Side-chain swaps in a minibinder against a core-binding domain

A surface that mixes arginines with exposed hydrophobic side chains poses a double chemical problem: a binder has to cover the nonpolar groups while leaving the nearby charges either paired or in water. The site examined here, on a core-binding (CB) domain-containing protein from Pseudomonadota, presented such a mixture across its helices and loops.

Target sequence: MDSLSPRPRLRDQFRAVIRVNHYSIRTEKSYWYWIRYFIRFNKLRHPLELGPAEVNTFLSWLATDRQVAAATQNLALNAIVFLYSRVLEQPLGDIGDTIRVNAGIAYAHRSHEHY

Starting sequence of the 69-residue minibinder: DDEDEIYEEAIFTLIKLMVKYGFSKKDNKELLKIMKKIKNMKDDDERFDLLLELWELFFELKKKKKKKQ

All structures and outcomes below were computed rather than measured, and remain plausible but untested predictions.

In the starting model, the binder's third helix supplied most of the interface. Its F48 lay against target W32, R36, I39, R40 and L44, its E46, D49 and E53 paired with target R9, and its E56 hydrogen-bonded to target H46. The first helix added I6, Y7 and A10 around target L44. A script chose the swaps, and each design was made from and compared with the best so far, termed the baseline.

(1) The predicted effect of D1S/L51M on binding was positive, and this design became the baseline. Binder position 1, in a loop, had no persistent target contact before or after. In the third helix, M51 rested on target L44 as the leucine had. Elsewhere, binder D45 gained a salt bridge to target R11 and binder L57 and L61 reached target L4, while binder D44 lost its bridges to target R36 and R40. The flexible methionine may have let the helix settle differently, but neither swap was tested alone.

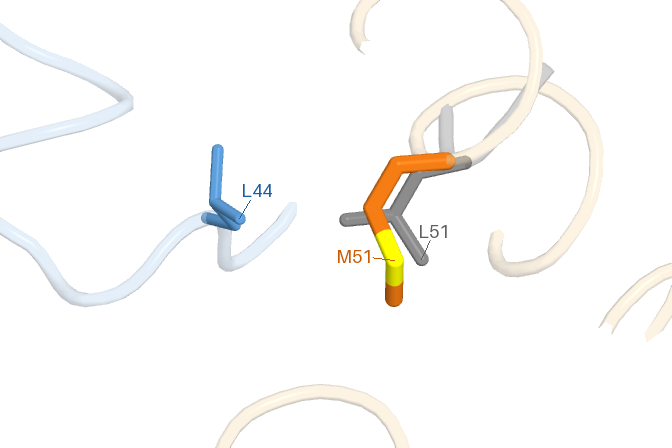
L51M beside target L44, with the old side chain in gray, the new one in orange and the target in blue. The close-ups each come from a single predicted structure, whose polar contacts are dashed; the description keeps to bonds found in a majority of the models.

(2) For binding to the target, A10I/M51L was predicted to be harmful. Both positions, in the first and third helices respectively, still touched target L44. Binder I6 gained contact with target K43, but binder F48 left target W32, and the salt bridges from binder D45 to target R11 and binder D49 to target R9 were lost. Branched side chains may have crowded target L44, although their separate effects were unresolved.

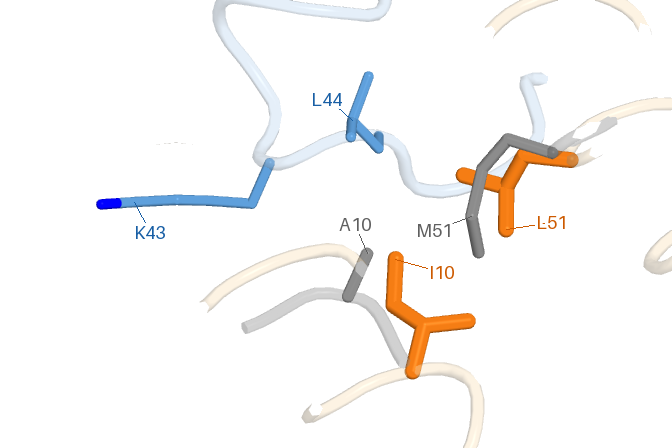
A10I/M51L with target K43 and L44.

(3) Once D44W/L57M was made, the modelled interaction with the target was undermined. In the third helix, D44 had only grazed target R36, whereas tryptophan lay against both R36 and R40. Methionine at position 57 kept the leucine's contact with target L4. The contacts did not explain the decline, which came despite the added packing.

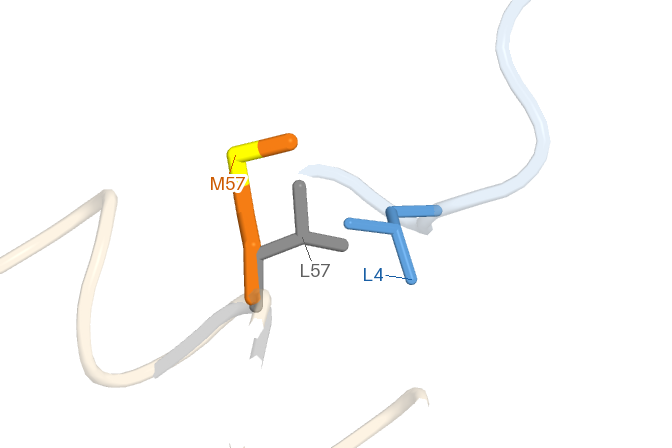
L57M beside target L4.

(4) The computed outcome of D44A was a complex of about unchanged stability, and the baseline was retained. Alanine gave up the aspartate's marginal contact with target R36, suggesting that this carboxylate contributed little in the baseline.

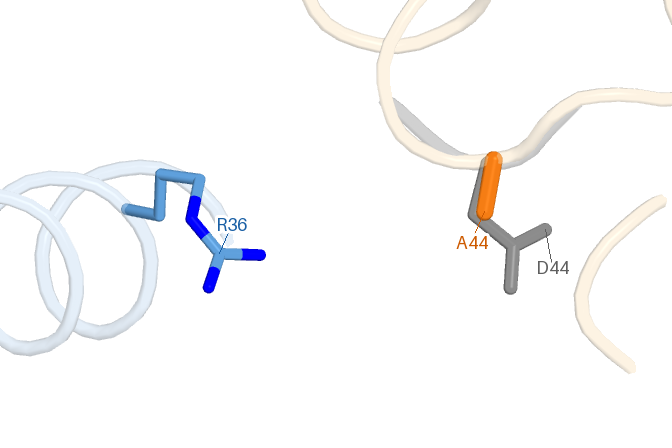
D44A beside target R36.

(5) In our computational screen, L50S/E60Q was predicted to weaken binding greatly. Position 50, in the third helix, only skimmed target R9 as either leucine or serine. Farther along, E60 had formed a salt bridge with target R7, whereas the neutral glutamine lay against target L4. Loss of the charge pair was one plausible cost, and serine may also have supported the binder's helix less well than leucine.

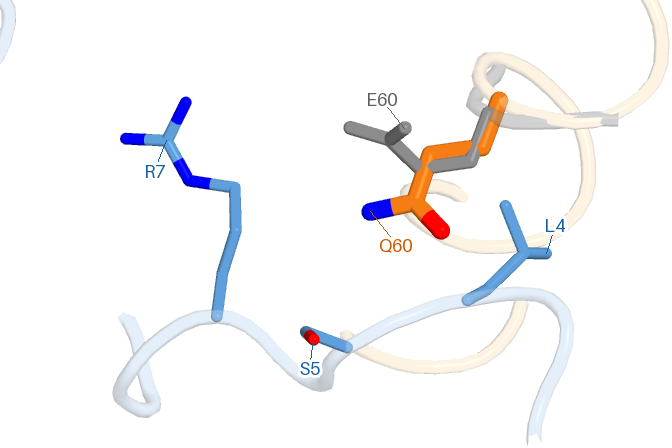
E60Q with target L4, S5 and R7.

(6) With M41E/L52W, predicted binding came out weaker than for the baseline. Binder loop position 41 had no lasting target contact in either form. In the third helix, L52 had nestled against target L10, I39 and H46. Tryptophan kept L10 and H46, added target R9, P47 and L88, and hydrogen-bonded to the backbone of target P8, but lost I39. Binder L61 also left target L4. The large ring may have fitted less well despite its wider reach, though a cost from M41E could not be excluded.

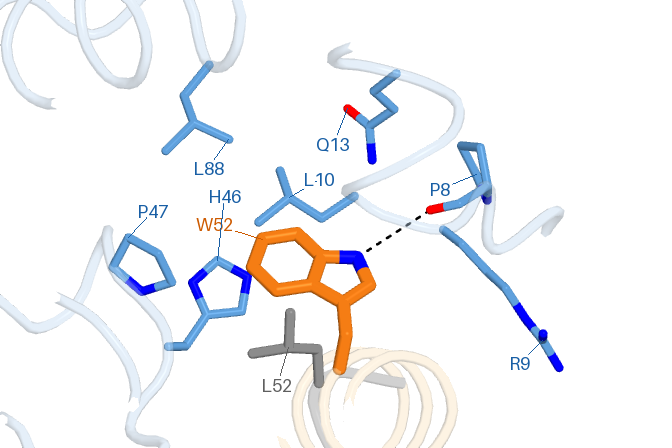
L52W among target P8, R9, L10, H46, P47 and L88.

(7) The effect of F59Y on predicted binding was strongly negative. F59, in the third helix, had lain against target H46 and E49, and tyrosine retained only E49. Because the sole chemical difference was a hydroxyl, this spot probably accommodated a longer, more polar ring poorly. A restored salt bridge between binder D44 and target R36 did not compensate.

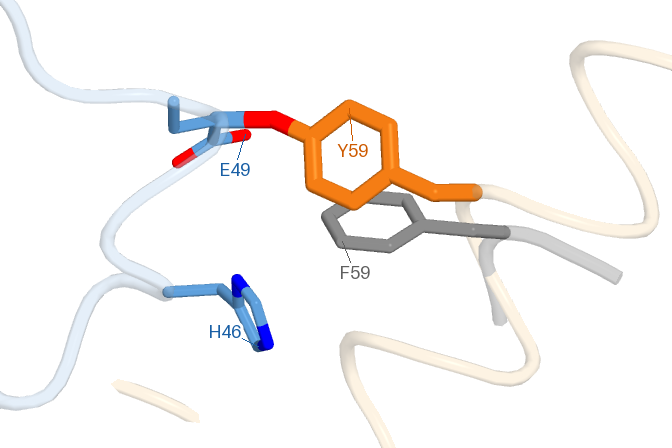
F59Y with target H46 and E49.

(8) For modelled binding, E60Q alone was harmful. The salt bridge to target R7 dwindled to a glancing contact and binder L61 left target L4, although binder D44 paired with target R36. Glutamine has nearly the shape of glutamate, which pointed to the charge as the useful feature. The decline was smaller than in design 5, suggesting that L50S had added a cost of its own there.

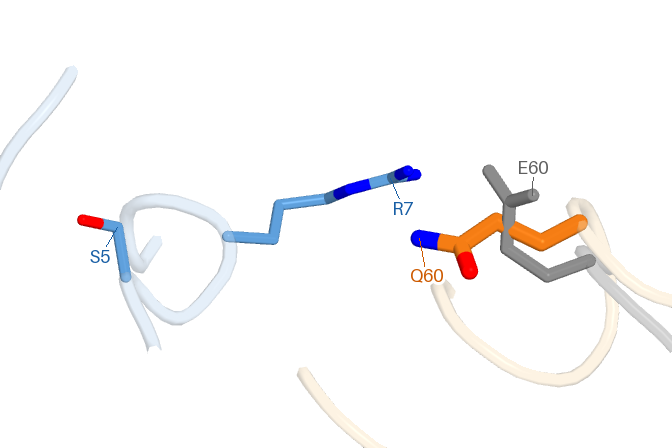
E60Q with target S5 and R7.

(9) With E60A in place, the predicted interaction was undermined. Alanine lost the salt bridge to target R7 and held no other target contact, and pairing of binder D44 with target R36 again failed to make up for it. Neutral replacements of different sizes thus both fell short, consistent with a preference for an acid here.

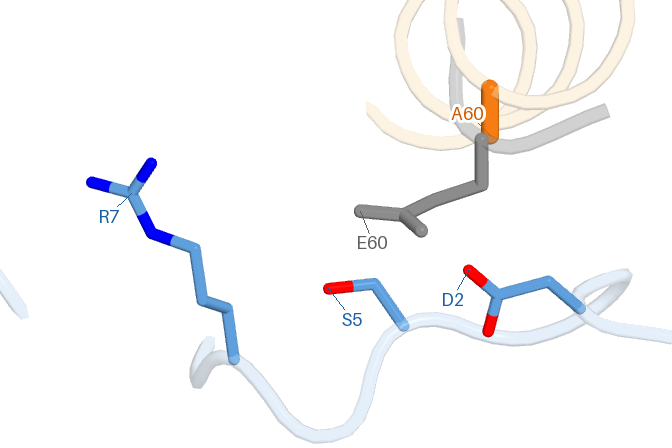
E60A with target D2, S5 and R7.

(10) The computed outcome of D44N was a less stable complex. Asparagine lost the faint contact with target R36, and farther along the helix binder L57 and L61 both came away from target L4. Since alanine had been tolerated here, loss of charge alone was an unlikely cause. Asparagine's poorer helix-forming tendency may have mattered, but the local contacts gave no clear answer.

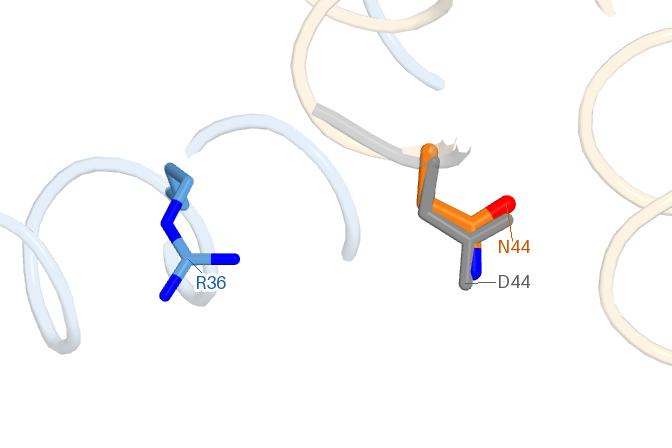
D44N beside target R36.

(11) In the screen, D49N/E56P was predicted to weaken binding severely. In the third helix, N49 still touched target R9 but lacked the aspartate's salt bridges to R9 and R11. Proline lost the glutamate's hydrogen bond and packing with target H46 and only brushed target E49. The binder shifted on the target, and its E46 and E53 also stopped pairing with R9. Charge removal and distortion of the helix by proline were both plausible causes.

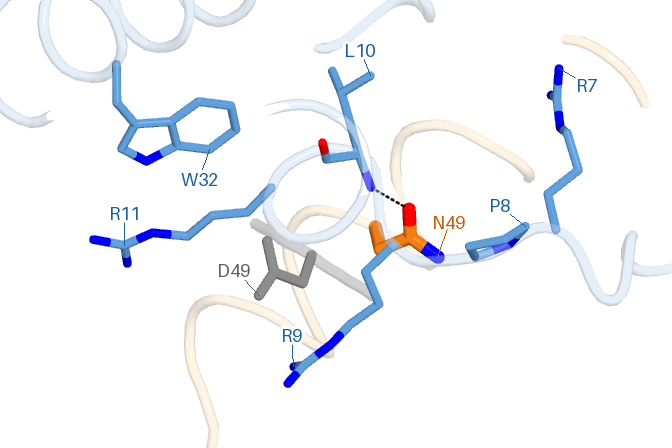
D49N among target R7, P8, R9, L10, R11 and W32.

(12) With E56H, computed binding came out far weaker than for the baseline. Glutamate had hydrogen-bonded to target H46 and lain against it, whereas histidine made both kinds of contact with target R7. Binder L52 also lost target H46, and binder E46 lost its bridge to target R9. The new hydrogen bond was apparently no substitute, suggesting that E56 helped to position the helix over H46.

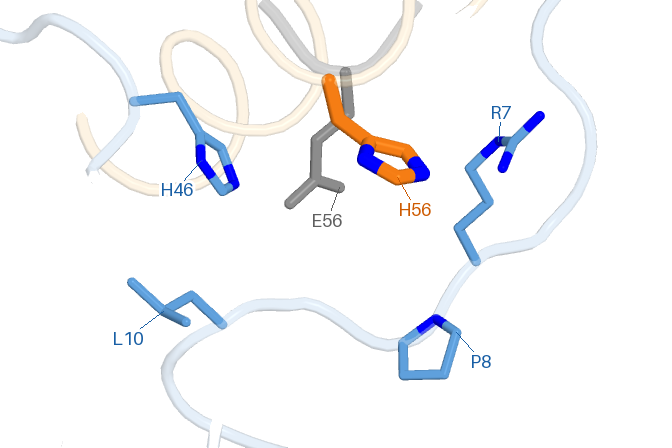
E56H with target R7, P8, L10 and H46.

(13) The predicted effect of F48K on binding was severely negative. No reliable arrangement of the complex emerged, so the lysine's contacts could not be assigned. The phenylalanine had occupied a patch formed by target W32, R36, I39, R40 and L44. Lysine would remove that aromatic packing and bring a positive charge close to the arginines, a likely reason for the result.

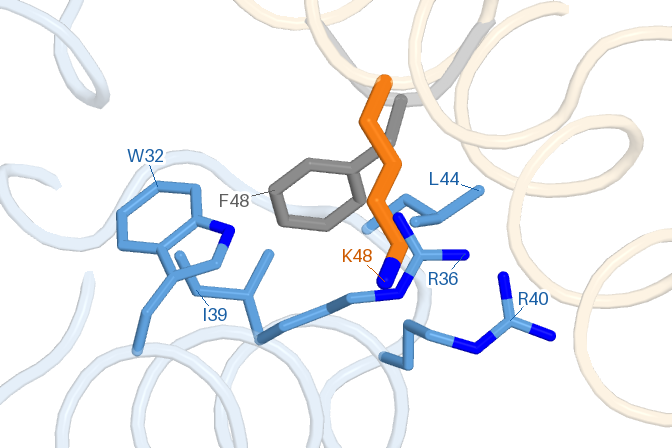
F48K laid onto the baseline pose, with target W32, R36, I39, R40 and L44.

(14) For binding to the target, F59L was predicted to be beneficial, and it joined D1S/L51M in the new baseline. Leucine kept the contact with target E49 and exchanged target H46 for target L48, while binder L61 left target L4. Tyrosine had also lost H46, so that loss alone could not account for design 7. Together, the results suggested that a compact nonpolar side chain able to meet target L48 suited this position.

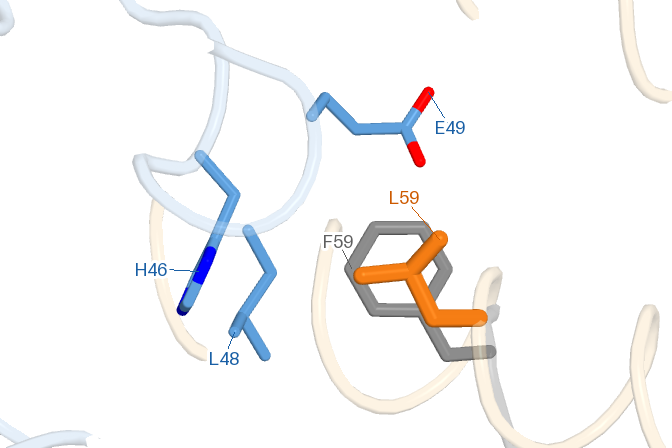
F59L with target H46, L48 and E49.

(15) Once I6L/K16S was made, the modelled interaction stayed about as in the baseline, and neither swap was kept. In the first helix, leucine retained the isoleucine's contact with target L44 and added target R40, with no evident gain. Position 16, in the same helix, did not engage the target as either lysine or serine.

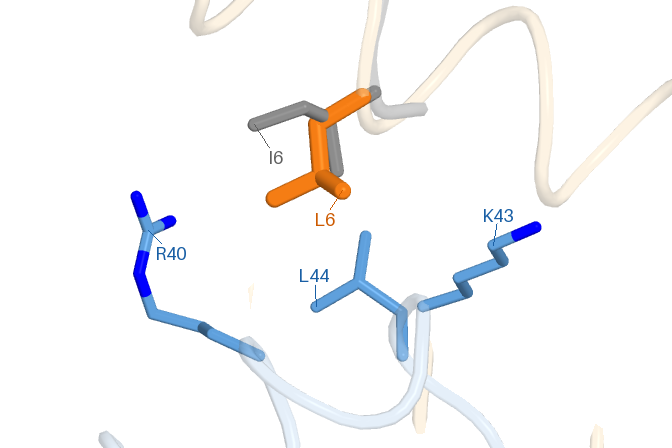
I6L with target R40, K43 and L44.

(16) The computed outcome of F12N was an essentially unchanged complex, and the baseline stood. Neither side chain at this first-helix position held a target contact, which probably explained why so large a change in chemistry was tolerated.

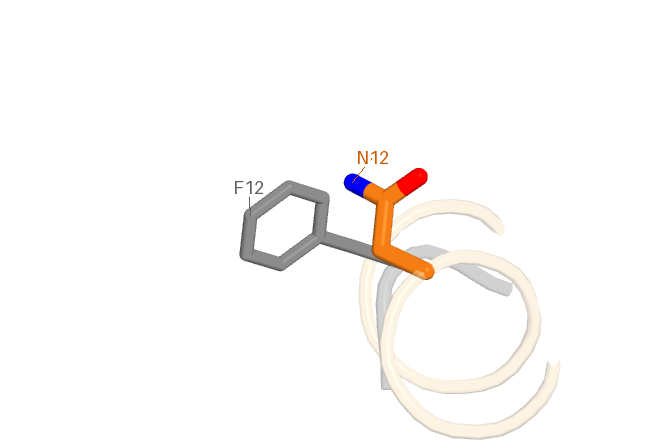
F12N, with no target residue near enough to be drawn.

(17) Our screen predicted that E30Y/F48L would weaken binding. In the second helix, position 30 merely traded a faint contact with target L4 for one with target D2. Leucine at binder position 48 kept target R36 but lost W32, I39, R40 and L44. The smaller side chain probably underfilled this patch, although it was not tested apart from E30Y.

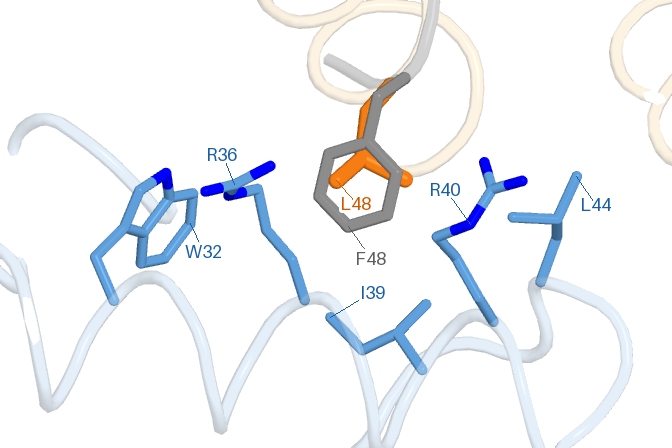
F48L with target W32, R36, I39, R40 and L44.

(18) With I6L alone, predicted binding came out about equal to the baseline, which was retained. Leucine again preserved the contact with target L44, this time adding target K43. Either isomer seemed adequate here, and comparison with design 15 suggested that K16S had mattered little.

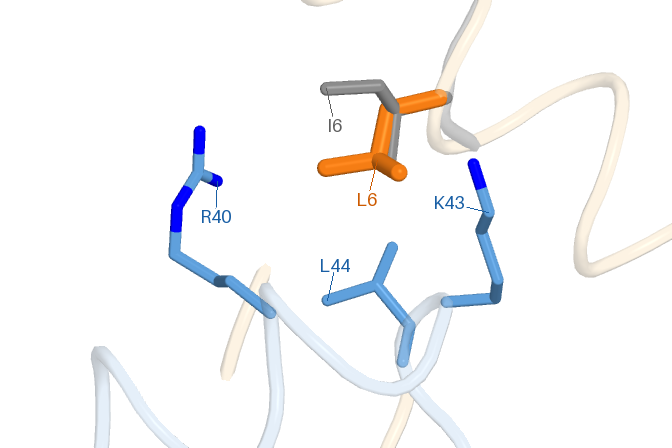
I6L beside target R40, K43 and L44.

(19) The effect of F48Y/E56A on predicted binding was strongly negative. The binder could not be placed reliably, leaving the new contacts unknown. Tyrosine would bring a hydroxyl into the patch around target W32 and I39 where phenylalanine had sat, and alanine could not supply the glutamate's hydrogen bond to target H46. Both third-helix positions had been sensitive to single swaps, so either or both may have been responsible.

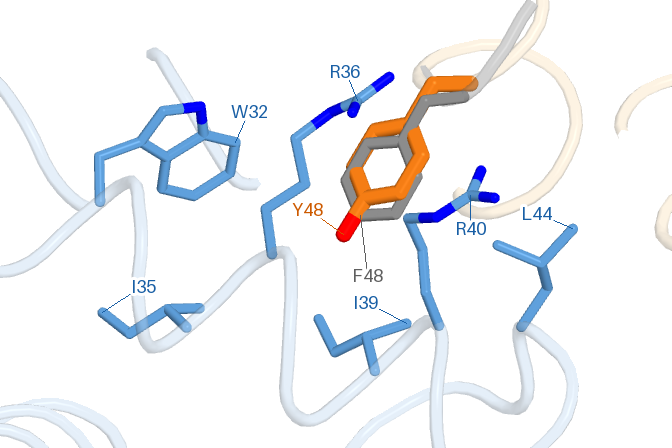
F48Y laid onto the baseline pose, with target W32, I35, R36, I39, R40 and L44.

The best design overall was design 14, carrying D1S/L51M/F59L. It was predicted to bind better than the starting design, and its interface was modelled with confidence.

Final sequence: SDEDEIYEEAIFTLIKLMVKYGFSKKDNKELLKIMKKIKNMKDDDERFDLMLELWELFLELKKKKKKKQ

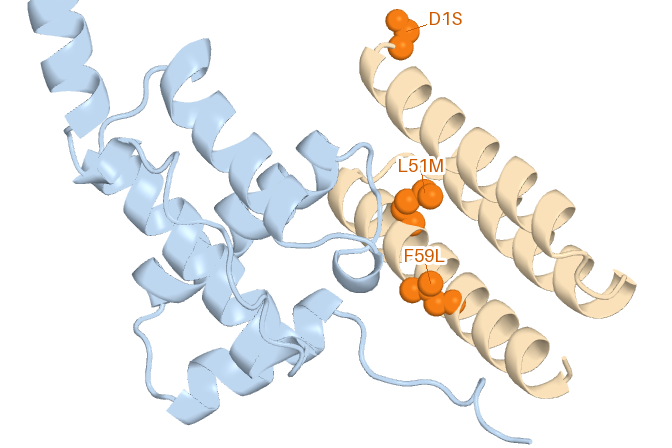
The whole final complex, with the target in pale blue, the binder in pale orange and the side chains that differ from the start as orange spheres.

Overall, the predictions favored a third helix that combined hydrophobic packing with acidic side chains. Phenylalanine was preferred at binder position 48, against target W32, R36, I39, R40 and L44, and glutamate at 56, hydrogen-bonded to target H46. Binder E46, D49 and E53 paired with target R9, and D49 also with R11, although none was changed alone. Glutamate at 60 outperformed neutral replacements, even though its bridge to target R7 was not among the final model's contacts. Leucine was favored at 59, against target L48 and E49, and was retained at 52. Binder I6, Y7, A10 and M51 enclosed target L44, whose backbone was hydrogen-bonded by binder W55.

The predictions disfavored lysine at binder position 48, histidine at 56, tyrosine at 59 and asparagine at 44. Paired swaps argued less directly against leucine or tyrosine at 48, added bulk at 10 or 52, loss of the acid at 49, serine at 50, and proline or alanine at 56. Positions 6, 12 and 16 tolerated the swaps tried, as did position 44 with alanine. At this site, the models appeared to reward a match in side-chain size and charge more than a wider spread of contacts.